A methionine on a short strand lies at the heart of the binding site on the acyl carrier protein from the Burkholderia cepacia complex, flanked by helices and loops that carry several acidic residues. The binder was a nanobody, and each candidate was made by editing the best design so far. Every structure and binding effect described here was predicted by computation, not measured.

Target sequence: MNRKQIIFDVVRQVSSESTHTDTHVRIAPESLLYQDLGLDSLKMVEVFVELERKLGVTMDESLILDLTTFHDLLSAFGEN

Starting nanobody: QVQLVESGGGLVQPGGSLRLSCAASGFAVSDYIMGWFRQDPGKEREFVAALSPKKGYRAYADSVKGRFTISRDNAKNTLYLQMNNPKPEDTAVYYCARASGGRFTIVESNYGYWGQGTQVTVSS

Co-folded model of the target and the binder:
Amino acid sequence: MNRKQIIFDVVRQVSSESTHTDTHVRIAPESLLYQDLGLDSLKMVEVFVELERKLGVTMDESLILDLTTFHDLLSAFGEN
Amino acid sequence: QVQLVESGGGLVQPGGSLRLSCAASGFAVSDYIMGWFRQDPGKEREFVAALSPKKGYRAYADSVKGRFTISRDNAKNTLYLQMNNPKPEDTAVYYCARASGGRFTIVESNYGYWGQGTQVTVSS
Repeated sequence: MNRKQIIFDVVRQVSSESTHTDTHVRIAPESLLYQDLGLDSLKMVEVFVELERKLGVTMDESLILDLTTFHDLLSAFGEN
Repeated sequence: QVQLVESGGGLVQPGGSLRLSCAASGFAVSDYIMGWFRQDPGKEREFVAALSPKKGYRAYADSVKGRFTISRDNAKNTLYLQMNNPKPEDTAVYYCARASGGRFTIVESNYGYWGQGTQVTVSS
């Protein structure tokens, strides 16, 4: 499975639930997780938990505080 | 000049314990993202554990969670992997690594500095 595609799909799903719309939010490497994608701290925990499950890793959730952009998330879990 | 030297590998029985060490020179381990990876012959290196700079936040592959612990000793400039309750599938060459950049990562290709490796063999 493509790790990058997994990360995109999880973020898209959680972001779409936050907006309560059928319209998918545009996701780019520079997208701000909170401001552009609507991922507050609770939603970021949801993203982390789902990525950990799908990718077979466990991380300290405090690392959420270091993530600002979608690129940061890609670097943490996916391939460059 | 960045240098990483692993030690402490060897033969261990299932249910025992072993501690791997990685002596670093040319940089302070507390300032960089550090990781442990492992490799079977003919396969890609796989992620084992990582440790963030300063506060020391940790990540583990689920296959080792609860059994292995990554840590560091800043005074000795040394990274550790404590391996408790090892299993035969943990048999591999273990590598210490430093990430190339400042973004936390579990991804092998984002690590640019590597040690020579130390063999761990868990008897069946």

Residues are numbered sequentially along each chain, not by an antibody scheme. In the starting model, the binder's CDR2 and adjoining framework formed backbone hydrogen bonds with target Gly56, Thr58 and Asp60, while CDR3 lay against target Met59, Leu63 and the stretch from Asp72 to Glu79.

## Candidate 1: I106L+N110Y

Carrying I106L+N110Y, the binder was predicted to interact with the target far more weakly than the starting design did. In CDR3, Ile106 had rested against target Val57, Met59 and Phe77 and shared a backbone hydrogen bond with Ala76, while binder Asn110 had bonded to the backbone of target Ser75. The candidate had no reliable pose, and the loss could not be divided between its edits.

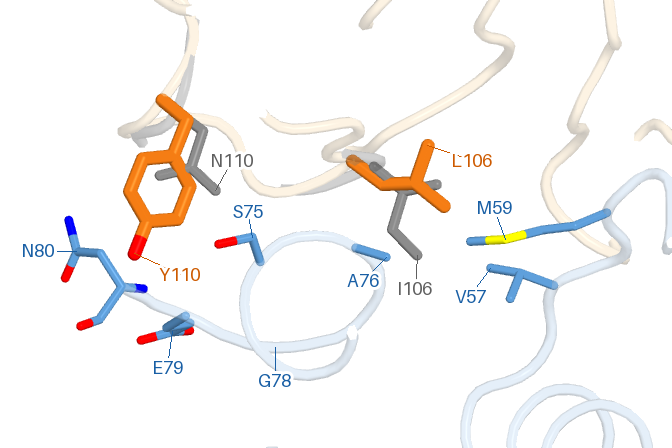
I106L+N110Y laid onto the earlier pose near target Val57, Met59 and Ser75, with old side chains gray, new ones orange and target residues blue. Only one of the repeated predictions is pictured each time, with dashes for its possible hydrogen bonds; the description keeps to bonds found in a majority of the models.

## Candidate 2: A59V

When A59V was made, the binder was expected to bind much worse than the starting design. Ala59 in CDR2 had touched target Met59, and the valine version could not be placed with confidence. A side chain that branches so near the backbone may have crowded the target's strand.

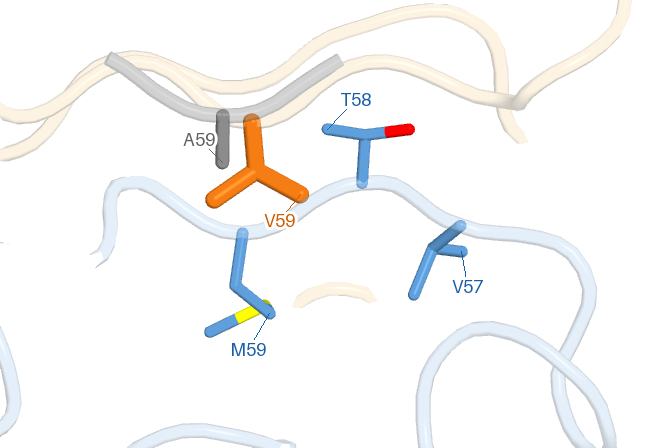
A59V beside target Val57, Thr58 and Met59.

## Candidate 3: N110S

Predicted affinity after N110S stood far below that of the starting design. The CDR3 asparagine had hydrogen-bonded to the backbone of target Ser75, and no dependable complex emerged without it. Serine is also polar, but may have been too short to reach.

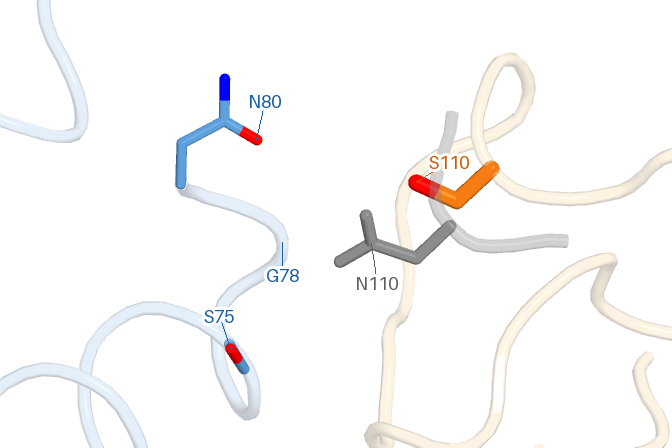
N110S near target Ser75, Gly78 and Asn80.

## Candidate 4: N110T

With N110T, the binder formed a modelled interaction far weaker than that of the starting design. Its placement was again uncertain. Threonine adds a methyl group to serine without extending the hydroxyl, so both results suggested that the bond to target Ser75 needed the reach and geometry of the asparagine amide.

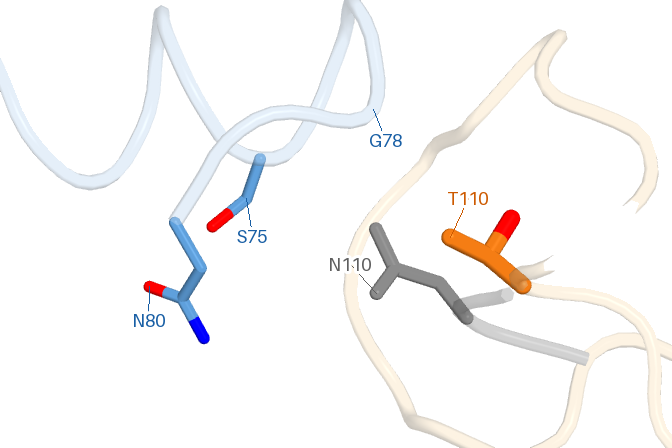
N110T near target Ser75, Gly78 and Asn80.

## Candidate 5: R58K+F104D

Once R58K+F104D was introduced, the binder was predicted to bind far worse than the starting design. Arg58 in CDR2 had bonded to target Asp60 through its own backbone, and Phe104 in CDR3 had covered target Met59 and Leu63. No trustworthy pose remained. Placing a carboxylate against nonpolar residues seemed the more disruptive change, but neither edit was tested alone.

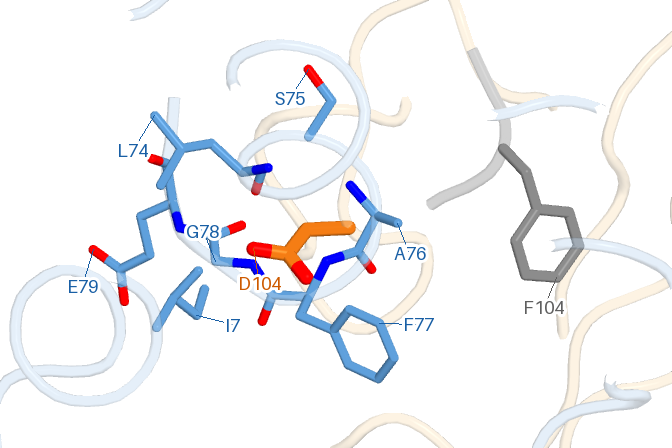
F104D laid onto the earlier pose, with target Ile7 and Leu74 through Glu79.

## Candidate 6: R58P

Computed affinity after R58P stood about level with that of the starting design, which was retained. Proline kept the backbone-to-backbone hydrogen bond with target Asp60 but lost the other bond to that residue, as expected of a backbone without an amide hydrogen. The arginine side chain had apparently contributed little.

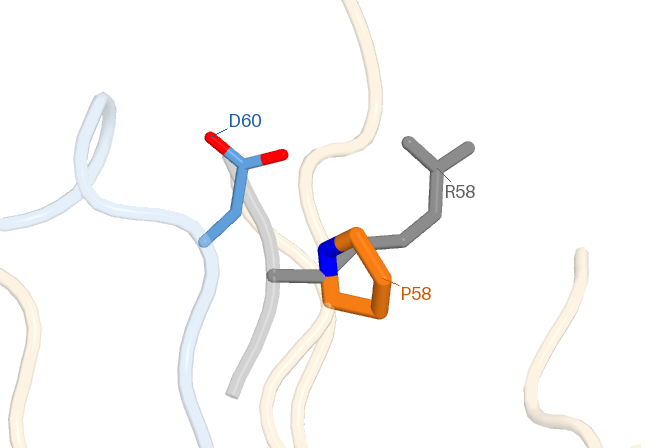
R58P beside target Asp60.

## Candidate 7: F104K

Carrying F104K, the binder had a much weaker predicted interaction than the starting design. The aromatic ring that had lain on target Met59 and Leu63 was gone, and the model settled on no clear arrangement. Although the target is acidic overall, this nonpolar patch probably offered little to a charged amine.

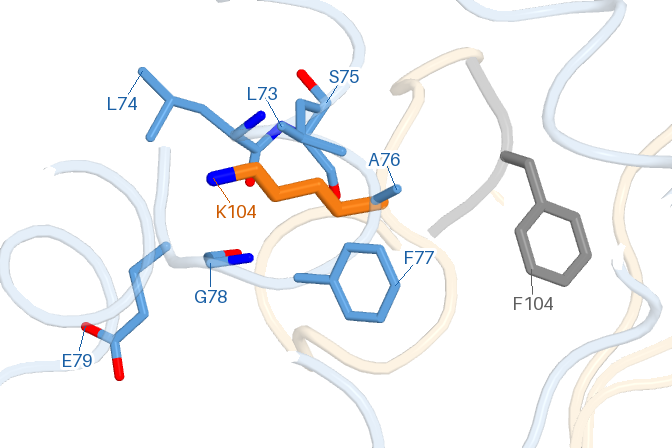
F104K laid onto the earlier pose, with target Leu73 through Glu79.

## Candidate 8: T105K

When T105K was made, the binder was expected to bind far worse than the starting design. Thr105 in CDR3 had hydrogen-bonded to the backbone of target Ser75, whereas the lysine's contacts could not be assigned reliably. A long, flexible side chain was plausibly a poor substitute for a hydroxyl held close to the main chain.

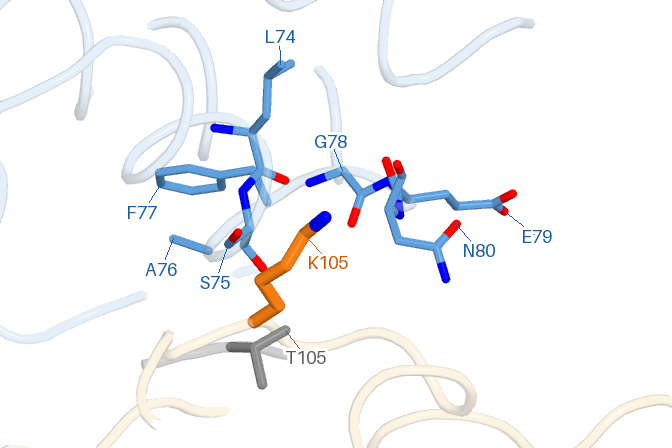
T105K laid onto the earlier pose, with target Leu74 through Asn80.

## Candidate 9: T105F+N110G

Predicted affinity after T105F+N110G fell far below that of the starting design. Both original side chains had bonded to the backbone of target Ser75, which neither a phenyl ring nor glycine's lone hydrogen can do. No convincing pose was found, and the share of each edit remained unknown.

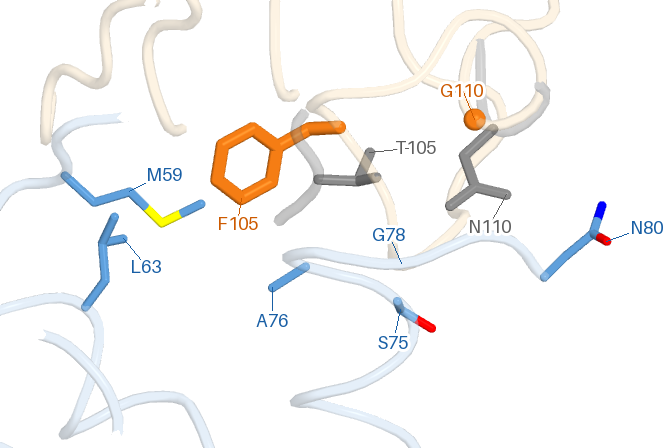
T105F+N110G laid onto the earlier pose near target Met59, Leu63, Ser75 and Ala76.

## Candidate 10: F104V

With F104V, the modelled interaction was far weaker than that of the starting design. The binder, which had met target Met59 and Leu63 through Phe104, no longer had a well-defined position. Because valine is also hydrophobic, the result suggested that the ring's size or flat shape mattered as well as its lack of charge.

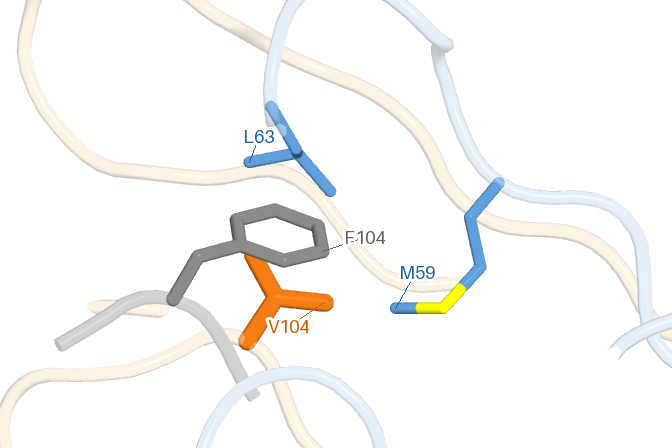
F104V beside target Met59 and Leu63.

## Candidate 11: R58W

Once R58W was introduced, the binder was predicted to bind better than the starting design. Tryptophan preserved the backbone pairing with target Asp60 and added packing against Thr58, Met59 and Asp60. The broad indole probably helped by covering strand surface that neither arginine nor proline had used. This candidate became the best design so far.

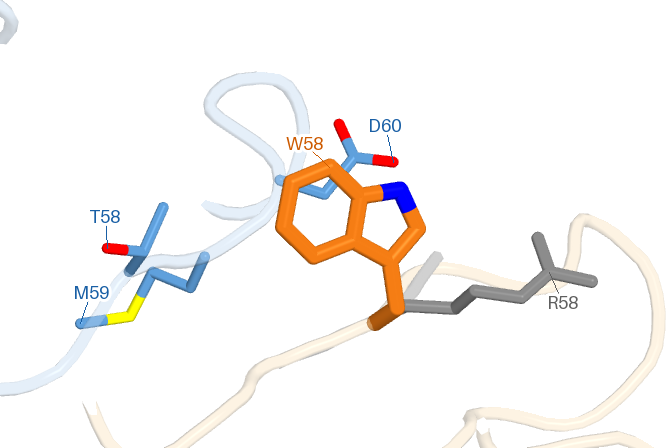
R58W beside target Thr58, Met59 and Asp60.

## Candidate 12: A59F

Computed affinity after A59F stood below that of the R58W design. Phenylalanine kept the contact with target Met59 and reached Leu63. Binder Tyr57 gained packing and a hydrogen bond with target Asp66, and binder Phe104 met target Ala76. However, binder Arg103 lost its packing and salt bridge with target Asp72 and its bond to the Asp66 backbone. As with valine, extra bulk seemed to disturb the fit, and the edit was dropped.

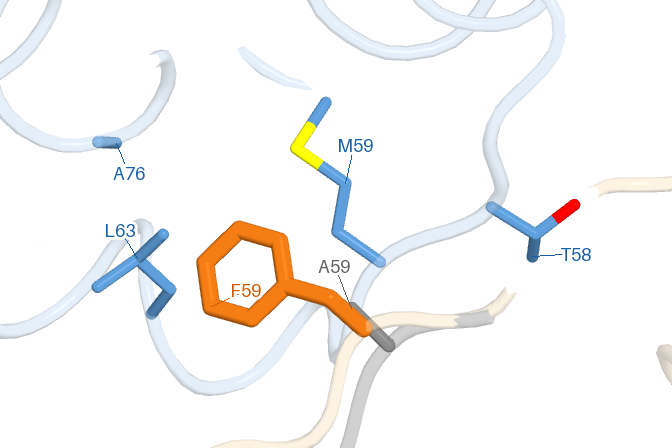
A59F among target Thr58, Met59, Leu63 and Ala76.

## Candidate 13: K55R+R103I

Carrying K55R+R103I, the binder formed a stronger predicted interaction than the R58W design. Position 55 in CDR2 made no lasting target contact with either side chain. In CDR3, Ile103 lay against target Asp66 and Asp72, giving up the arginine's hydrogen bond to the former and salt bridge with the latter. These contacts did not readily explain the gain. Both edits were carried forward.

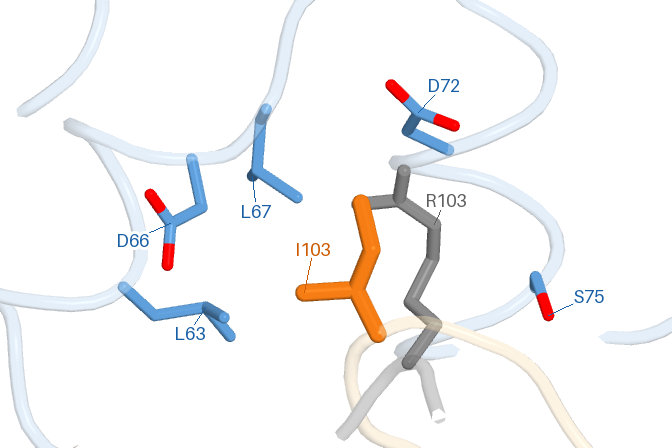
R103I near target Leu63, Asp66, Leu67 and Asp72.

## Candidate 14: W58R

When the reversal W58R was made, the binder was expected to bind far worse than the best design so far. Arginine kept only the backbone pairing with target Asp60, losing the tryptophan's packing along Thr58 to Asp60 and its side-chain hydrogen bond to Asp60. Framework Asp62 of the binder also lost a bond to the target Thr58 backbone. This supported a role for the indole, and Trp58 stayed.

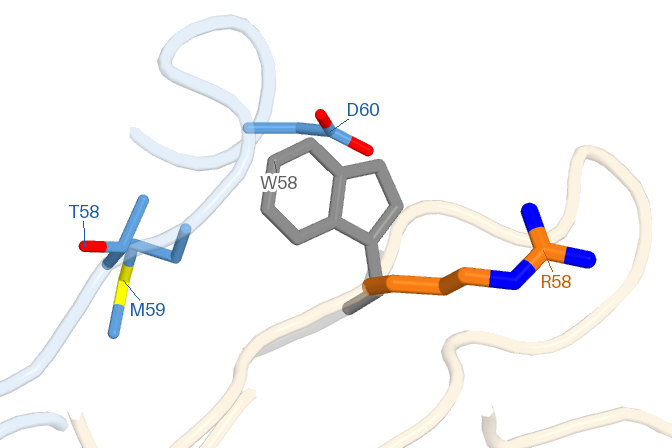
W58R beside target Thr58, Met59 and Asp60.

## Candidate 15: R55K

Predicted affinity after R55K stood roughly level with that of the best design so far, which kept Arg55. Neither side chain engaged the target consistently. The reversal pointed to R103I as the source of the gain in candidate 13, perhaps because isoleucine costs less to immobilize and strip of water than arginine.

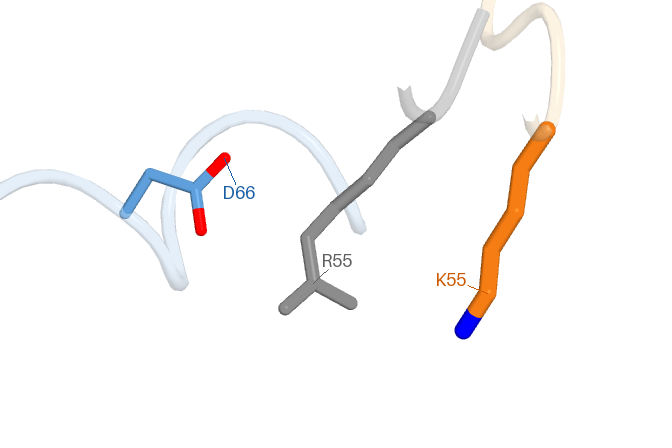
R55K shown with target Asp66.

## Candidate 16: V107K

With V107K, the modelled interaction was far weaker than that of the best design so far. Val107 in CDR3 had contacted target Phe77, Gly78 and Glu79, while lysine touched only Gly78. Binder Phe47 parted from target Val57, and binder Asn110 lost its bond to target Ser75. New contacts from binder Ile103 and Phe104 to target Ser75 and Ala76, respectively, evidently did not compensate. The long, charged side chain may have shifted the loop, and valine was retained.

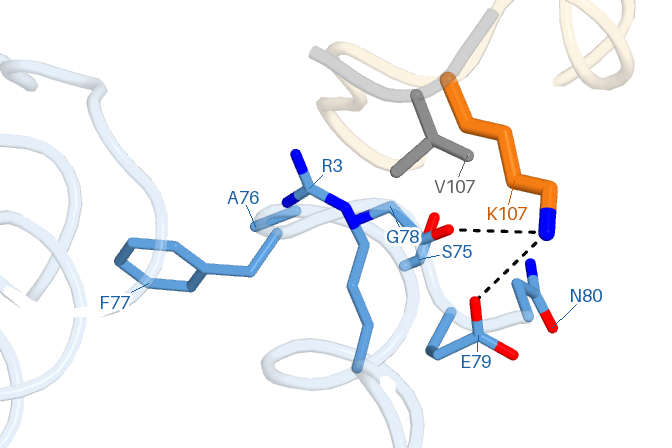
V107K with target Arg3 and Ser75 through Asn80.

## Candidate 17: Y57S

Once Y57S was introduced, the binder was predicted to bind better than the best design so far. Tyr57 in CDR2 had lain across target Asp60, Ser62, Leu63 and Asp66, with a hydrogen bond to Asp66. Serine still touched Asp60 and Leu63 and bonded to Ser62 instead. Binder Arg55 now reached target Leu65 and hydrogen-bonded to the Ser62 backbone, suggesting that the smaller residue had made room for it. The edit was kept.

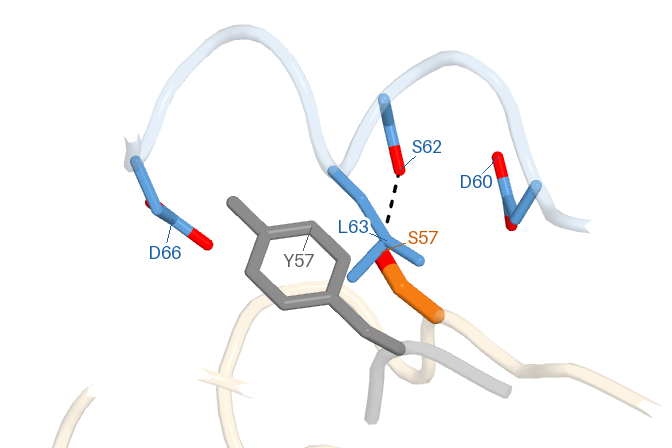
Y57S among target Asp60, Ser62, Leu63 and Asp66.

## Final design and site preferences

The best design overall carried K55R+Y57S+R58W+R103I. It was predicted to bind far better than the starting nanobody, through a confidently modelled interface in which binder Arg55 also formed a salt bridge with target Asp66.

Final sequence: QVQLVESGGGLVQPGGSLRLSCAASGFAVSDYIMGWFRQDPGKEREFVAALSPKRGSWAYADSVKGRFTISRDNAKNTLYLQMNNPKPEDTAVYYCARASGGIFTIVESNYGYWGQGTQVTVSS

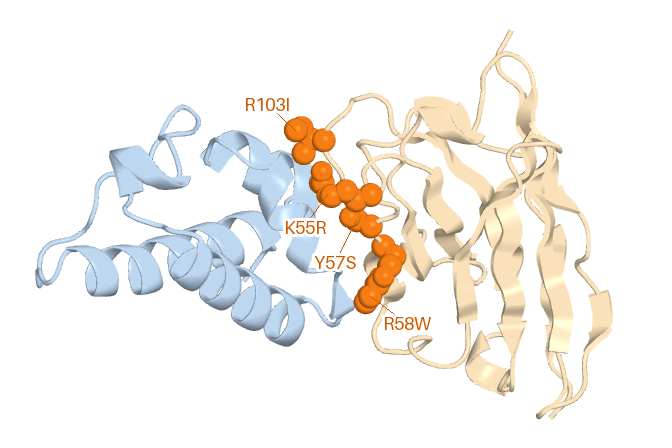
The final complex, with the target pale blue, the binder pale orange and side chains that differ from the start as orange spheres.

Along the target's strand, the predictions favored backbone pairing through binder positions 58, 60 and 62, with a broad aromatic side chain at 58 and a small alanine at 59. They also favored a small hydroxyl-bearing residue at 57, alongside which binder Arg55 reached the neighboring target helix.

In CDR3, the predictions favored isoleucine over arginine at 103, an aromatic ring at 104 and a compact nonpolar residue at 107, with Thr105 and Asn110 bonding to the target Ser75 backbone. Binder Ile106 stayed against target Val57 and Phe77, although it was never edited alone. The predictions argued against added bulk at 59, valine at 104, shorter polar residues at 110, and lysine at 104, 105 or 107. Despite this target's acidity, close packing and well-placed hydrogen bonds appeared to count for more than added positive charge.